Interviewer: The target is a ubiquitin-like protein from Bilateria, or possibly one domain of it: MSSSVPADMINLRLILVSGKTKEFLYSPNDSAADIAKHVYDNWPMDWEEEQVSSPNILRLIYQGRFLHGNVTLGALKLPLGKTTVMHLVARETLPEPNSQGQRNREKTGESNCCVIL

The starting nanobody is: QVQLQESGGGLVQPGGSLRLSCAASGSISSLYGVGWYRQPPGKQREWVATIYRSGVLNYADSVKGRFAISRDNAKNTVYLQMNDLKPEDTAVYYCNALSDYELSWGQGTQVTVSS

Predicted starting complex, target first:
Amino acid sequence: MSSSVPADMINLRLILVSGKTKEFLYSPNDSAADIAKHVYDNWPMDWEEEQVSSPNILRLIYQGRFLHGNVTLGALKLPLGKTTVMHLVARETLPEPNSQGQRNREKTGESNCCVIL
Amino acid sequence: QVQLQESGGGLVQPGGSLRLSCAASGSISSLYGVGWYRQPPGKQREWVATIYRSGVLNYADSVKGRFAISRDNAKNTVYLQMNDLKPEDTAVYYCNALSDYELSWGQGTQVTVSS
Repeated sequence: MSSSVPADMINLRLILVSGKTKEFLYSPNDSAADIAKHVYDNWPMDWEEEQVSSPNILRLIYQGRFLHGNVTLGALKLPLGKTTVMHLVARETLPEPNSQGQRNREKTGESNCCVIL
Repeated sequence: QVQLQESGGGLVQPGGSLRLSCAASGSISSLYGVGWYRQPPGKQREWVATIYRSGVLNYADSVKGRFAISRDNAKNTVYLQMNDLKPEDTAVYYCNALSDYELSWGQGTQVTVSS
């Protein structure tokens, strides 16, 4: 076993709610939305039972919270050359309230984050 | 929305064991997954382990072989058995649940590993 992560890339280990995992390489400039689209377009064969109808319903969870689609891996300060675990889930809507326990802006102004028009 | 309450934290010597519990306000069999996270002093929160609705388990590399996650659907409770504890395991431990529409968090339980 000698897989190494390129020093300028981030290896994401993505885990589905079924518990299946797959690793993908991304750059710090890739956003959560870019990653969702890439995973959709390169859907692993052994994830057939979890196939989704559109990349737009895929969301990443990091550190127990959903990532906004425009957040890049570099903005999260993920370590280059290393593996980071995230969950990948399929939802048609992003749960607004974030934080729950903290719904400090469920309806005002967040036109960008989970507008899912 | 499910409410979660952690318990079982405490002070323990290196090499010791603790079992954390995460009690849910509703059926955990309907949740897509229940996981444990921890926040060490002065550091960012990090993922520890998750049990999924299917029964599959996943662990962070730093705890594999020492921690075991399990659940009891009849009691609506998820457990984290922590063995061979080290000072680096000192943290507030939170449980977290994924349902159809949102993530829910508990309030946390402190684990301190110190001689």

Designer: All structures and outcomes here come from computer predictions, and none has been confirmed by experiment.

Interviewer: Numbering each chain sequentially, round one is Y52N/L103N. What do the old residues touch?

Designer: The binder's Y52, in CDR2, rests on target I15, V17, G19 and H87 and hydrogen-bonds to H87. Its L103, in CDR3, lies against target I61, R65 and F66. The pair is predicted to diminish binding sharply, leaving no reliable pose. Small, polar asparagines probably cannot cover these largely nonpolar patches.

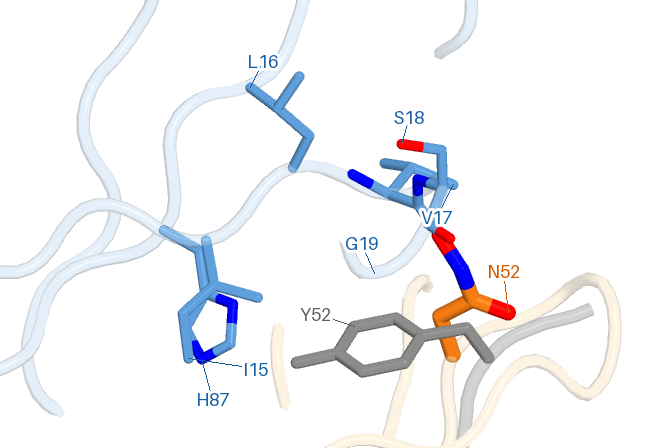
Y52N near target I15, V17, G19 and H87, with the old side chain gray, the new one orange and target residues blue. These views use one predicted model apiece and draw its polar contacts as dashes; a bond that most other predictions lack is treated as absent in the text.

Interviewer: What about Y32L, in CDR1?

Designer: The tyrosine leans on target V17. With leucine, the modelled interface improves, and this becomes the parent. L32 only grazes V17 and the binder shifts, so the benefit may come from the new seating. The local contacts don't explain it.

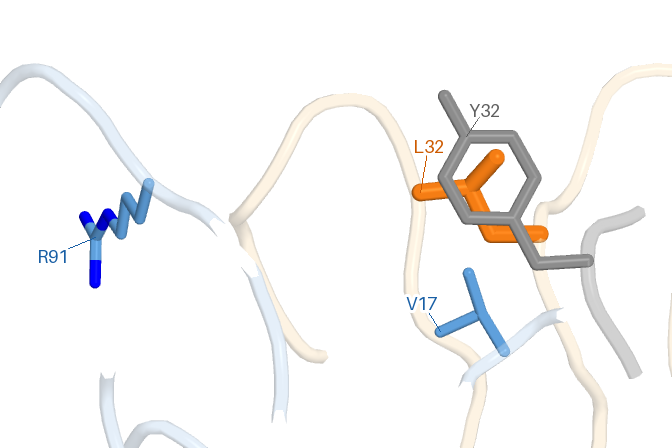
Y32L with target V17 and R91.

Interviewer: Round three is Y52T, at the tyrosine spanning target I15, V17, G19 and H87.

Designer: That is expected to reduce affinity. Threonine keeps only V17. The pose moves, and the binder's T50 and R45 gain hydrogen bonds to target H87 and the Q63 backbone, respectively. These apparently cannot replace the ring's broad coverage.

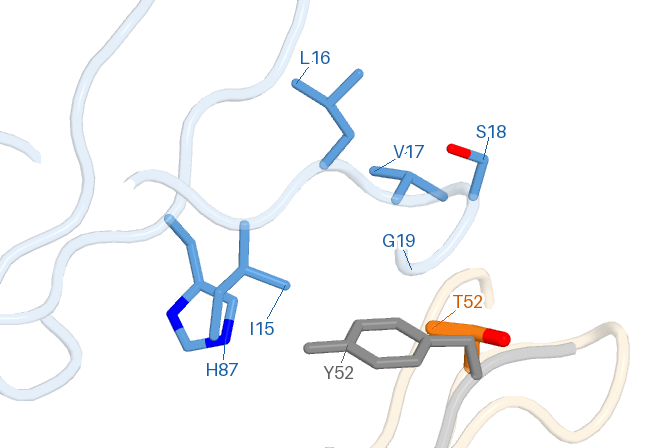
Y52T among target I15, V17, G19 and H87.

Interviewer: How does G33Y/L98Q fare?

Designer: G33, in CDR1, has no stable contact, while L98, in CDR3, now sits against L117 at the target's tail. The combination is computed to be strongly unfavorable. Y33 reaches target V17, but Q98 merely skims I61, F66 and R91, and the binder's W47 loses target H87 as the pose shifts. Either the added bulk or the lost hydrophobic side chain could be responsible.

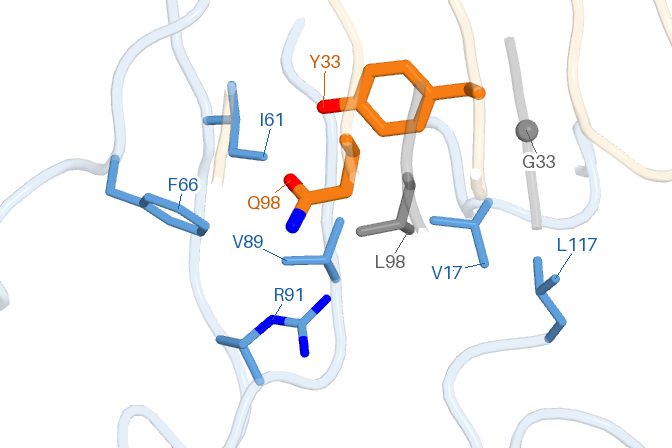
G33Y/L98Q with target V17, I61, F66, R91 and L117.

Interviewer: And G33R/S54P?

Designer: G33 has no lasting partner, and S54, in CDR2, brushes target S18. The modelled interface deteriorates badly, with no dependable pose. Arginine may put a charge in a crowded spot, and proline may distort the loop, but the effects can't be separated.

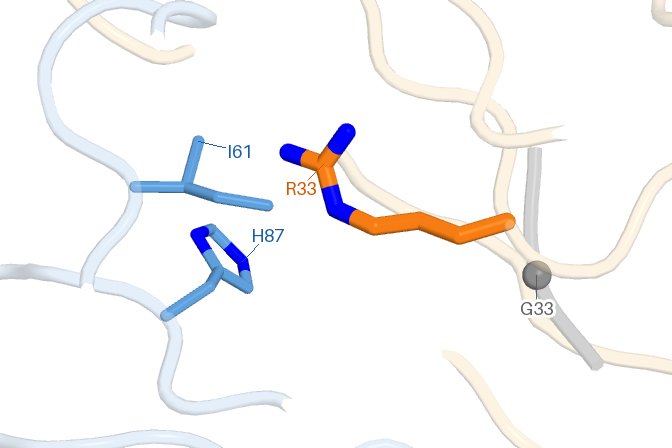
G33R near target I61 and H87.

Interviewer: Round six changes the same free glycine and the same serine beside target S18, with G33F/S54N.

Designer: A large drop in affinity is expected, again without a trustworthy pose. Both aromatics at 33 appear in poorly ranked designs, so a rigid ring may not fit, though each comes with a second edit.

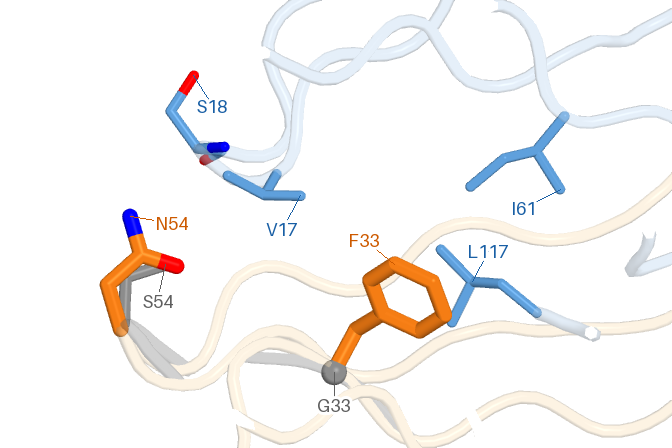
G33F/S54N laid onto the parent's pose, near target V17, S18, I61 and L117.

Interviewer: What does L98I do to the leucine that meets target L117?

Designer: Predicted binding stays about level, so the parent stands. In a shifted pose, I98 meets target I61, while the binder's L103 contacts target G64 and W105 hydrogen-bonds to that glycine's backbone. One hydrophobic arrangement seems to substitute for another.

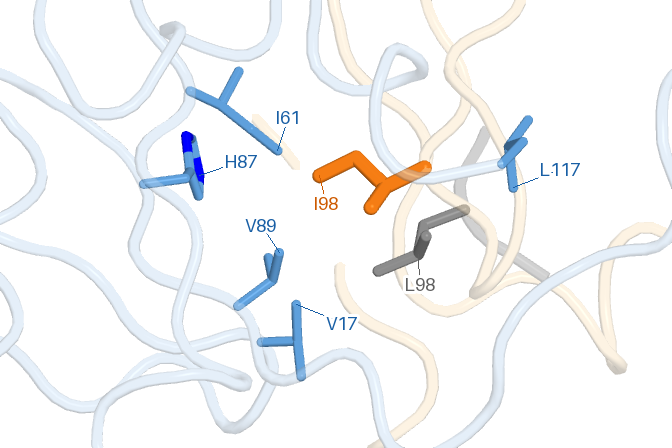
L98I with target V17, I61, H87, V89 and L117.

Interviewer: Next comes Y52Q/N96D.

Designer: Y52 covers the target patch around H87. N96, in CDR3, nestles against target I116 and L117 and hydrogen-bonds to their backbone. These edits are predicted to diminish binding greatly, and no convincing pose emerges. Losing the ring probably costs contact, and aspartate cannot donate hydrogen bonds as asparagine does.

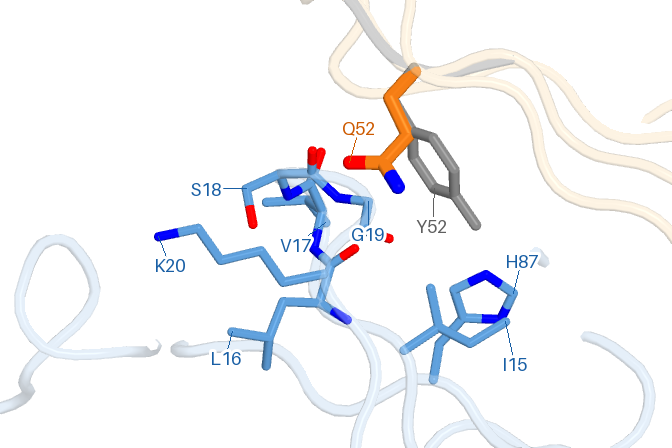
Y52Q laid onto the parent's pose, near target I15, V17, G19 and H87.

Interviewer: What happens with L98F/Y101I, both in CDR3?

Designer: L98 touches target L117, and Y101 just reaches target R91. Expected affinity is essentially unchanged, and neither edit is kept. F98 settles on target V17, I61 and V89, and I101 on R91. The shifted binder gains hydrogen bonds to the target backbone at E92 and G64, but its V56 leaves target G19. Gains and losses may cancel.

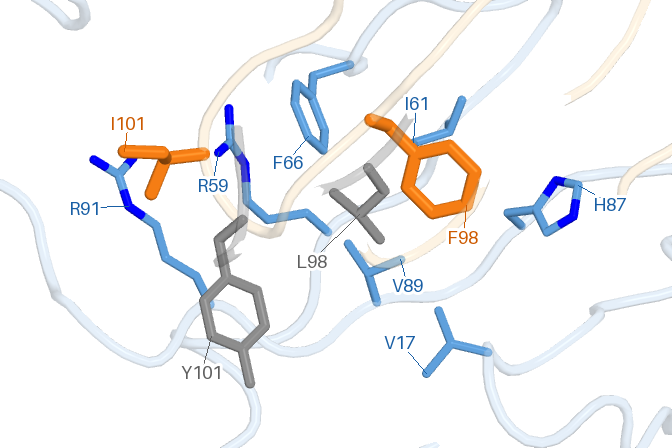
L98F/Y101I with target V17, I61, V89 and R91.

Interviewer: Round ten is G33M/N58R.

Designer: G33 still lacks a partner, and N58, in CDR2, rests on target I15. The pair is predicted to boost binding greatly and becomes the parent. M33 lies against target H87. R58 keeps I15, reaches T21 and hydrogen-bonds to the G19 backbone. The binder's L98 also gains target V89, and W105 bonds to the G64 backbone. Flexible methionine may fill space that rings cannot, though this round doesn't separate the edits.

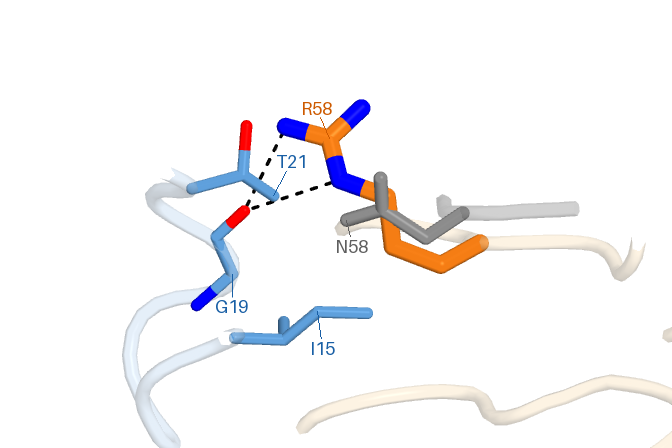
N58R with target I15, G19 and T21.

Interviewer: Then S54K/R58N, at the serine skimming target S18 and the arginine on I15, G19 and T21?

Designer: The result is computed to be neutral, so the parent stays. K54 finds no stable partner, while N58 holds I15 and the G19 backbone bond. Arginine thus seems dispensable, which points toward M33 for the previous gain, although K54 clouds the comparison.

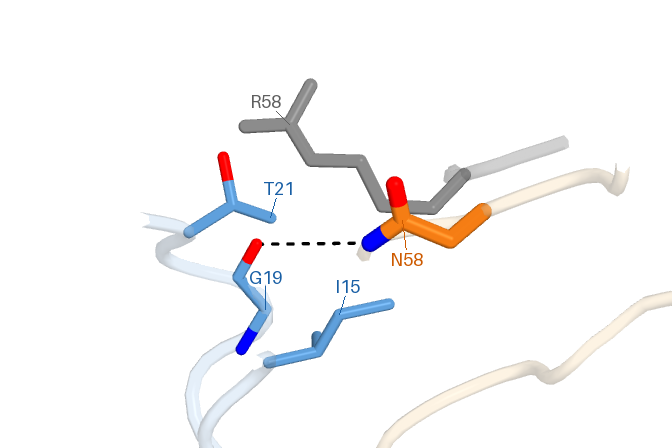
R58N with target I15, G19 and T21.

Interviewer: How about V56I, in CDR2?

Designer: Valine lies over target G19. The modelled interface is about as good with isoleucine, which isn't adopted. I56 covers the same glycine, while the binder's W105 loses target Q63. The extra carbon appears to find nothing useful.

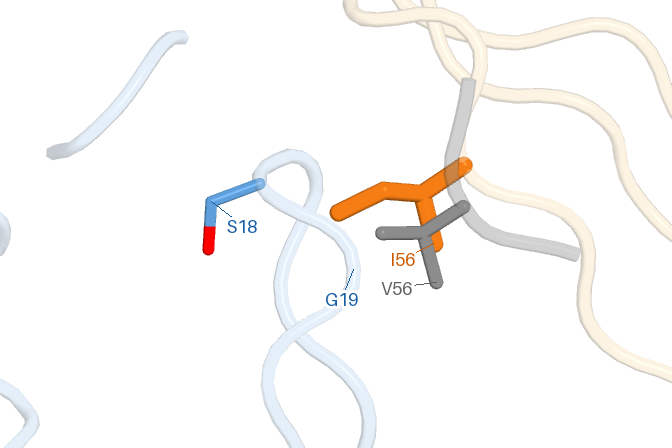
V56I beside target S18 and G19.

Interviewer: Round thirteen is S54N/R58G.

Designer: S54 lightly touches target S18, and R58 engages I15, G19 and T21. Predicted binding hardly moves, and the parent is retained. G58 loses those contacts, but N54 presses against S18 and hydrogen-bonds to its backbone. Hydrogen bonds also rearrange around target Q63 and G64. The gain at 54 might offset the loss at 58, or both might matter little.

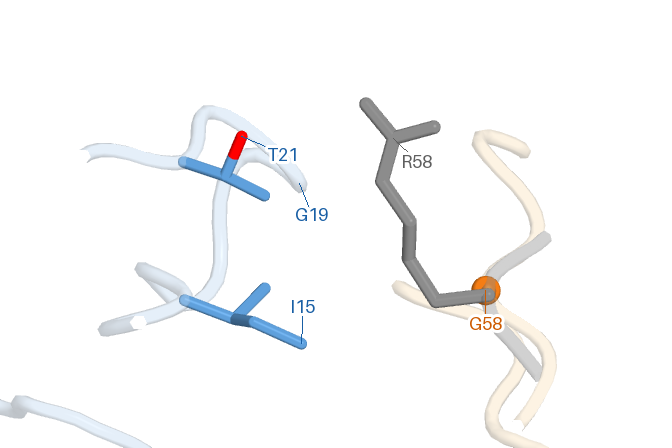
R58G with target I15, G19 and T21.

Interviewer: What about V56G/D100E?

Designer: V56 covers target G19, and D100, in CDR3, has no consistent contact. Together the edits are expected to reduce affinity. G56 no longer holds the target, and E100 only grazes R91. Uncovering G19 is a plausible cause, since a target glycine lets a hydrophobic side chain approach its backbone closely, but the glutamate could contribute.

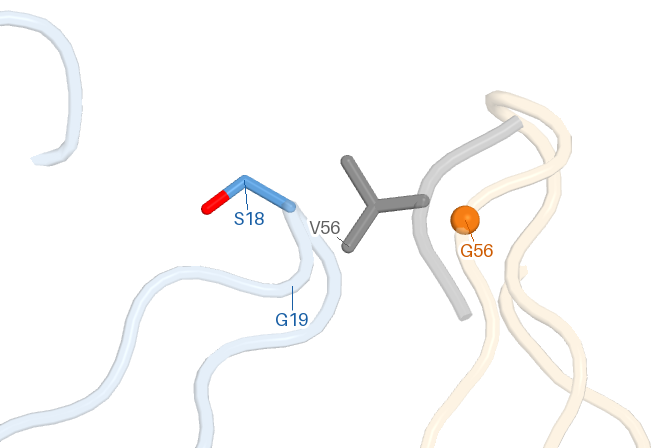
V56G beside target S18 and G19.

Interviewer: And M33T/Y52V?

Designer: Both old residues touch target H87, with Y52 also spanning I15, V17 and G19. The modelled interface deteriorates severely, and the pose becomes uncertain. These short, branched replacements probably leave H87 uncovered, in keeping with the other losses of Y52.

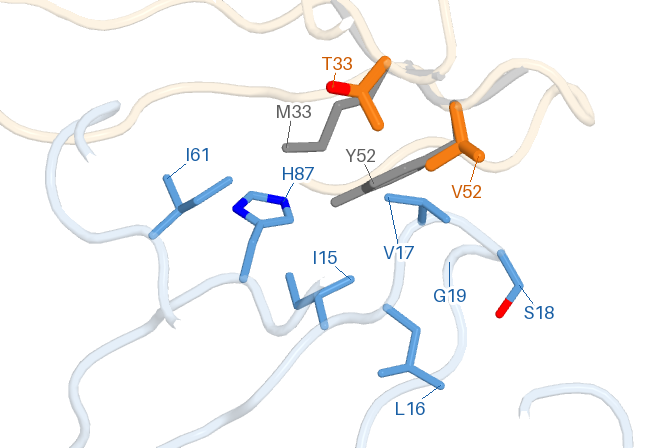
M33T/Y52V laid onto the parent's pose, near target I15, V17, G19, I61 and H87.

Interviewer: Round sixteen is S54N/Y101E.

Designer: S54 sits at the edge of target S18, and Y101 brushes R91 and T93. This is expected to enhance affinity and becomes the parent. N54 again contacts S18 and bonds to its backbone, while E101 just skims F66. The amide's extra reach offers an explanation, but neither edit is tested alone.

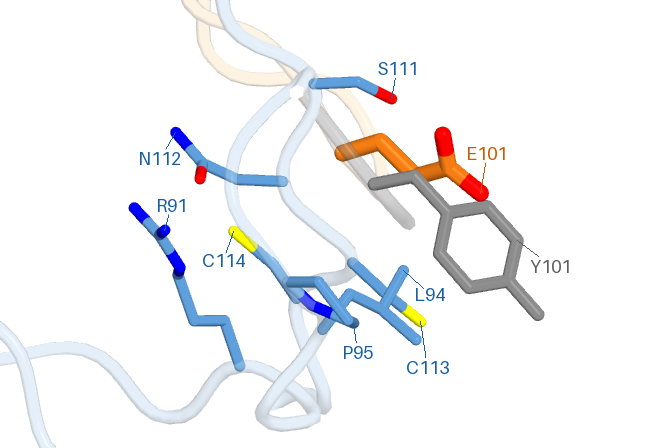
Y101E with target R91, L94, P95 and the stretch from S111 to C114.

Interviewer: What does V34I do, in CDR1?

Designer: V34 makes no sustained target contact. The edit is computed to be neutral and isn't kept. I34 stays clear of the target too. The binder's L32 gains target V17 while N96 loses a bond to the G64 backbone, perhaps an even trade.

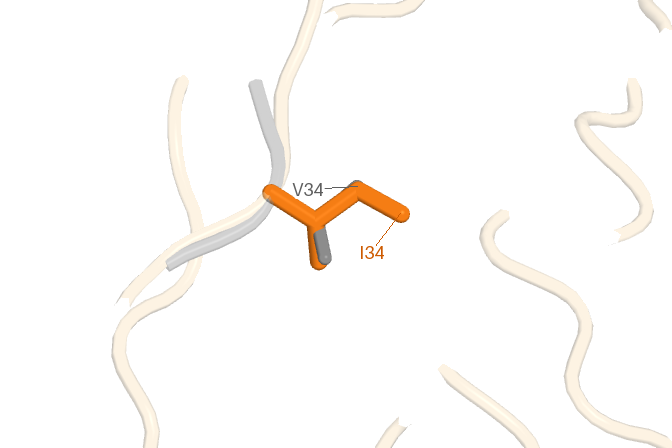
V34I, with no target residue close enough to be drawn.

Interviewer: Which design comes out best overall?

Designer: The one from round sixteen, carrying Y32L/G33M/S54N/N58R/Y101E. It has a confidently modelled interface and is predicted to bind far better than the start: QVQLQESGGGLVQPGGSLRLSCAASGSISSLLMVGWYRQPPGKQREWVATIYRNGVLRYADSVKGRFAISRDNAKNTVYLQMNDLKPEDTAVYYCNALSDEELSWGQGTQVTVSS

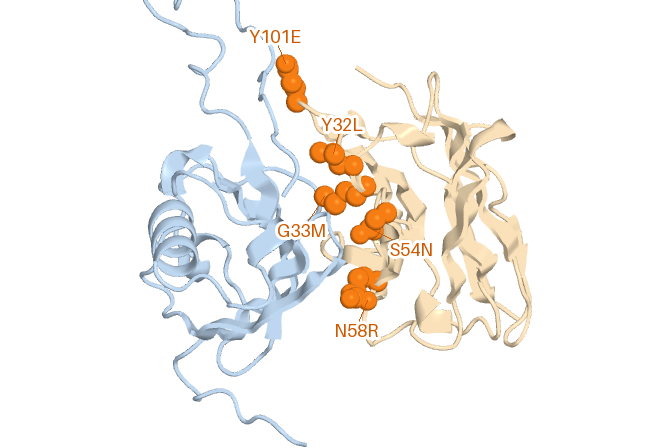
The final complex, with the target pale blue, the binder pale orange and side chains that differ from the start as orange spheres.

Interviewer: So what does this target want from a binder?

Designer: The predictions favor covering the target's sheet around I15, V17 and H87 with tyrosine at binder position 52, methionine at 33 and the framework's W47. They favor hydrophobic side chains at 56 over target G19, at 98 near V89, and at 103 against I61 and F66. Leucine does better than tyrosine at 32, while 58 is tolerant.

Around that core, the best model bonds to the target's backbone through N54 at S18, R58 at G19, R45 at Q63, and N96 and W105 at G64. The binder's Y37 rests on target Q63 and G64, and its D61 forms a salt bridge with target R13, though edits never probe those two.

The clearest thing to avoid is shrinking Y52. The predictions also disfavor rings or arginine at 33, proline at 54, glycine at 56, aspartate at 96 and polar residues at 98 or 103, but those warnings all rest on paired edits.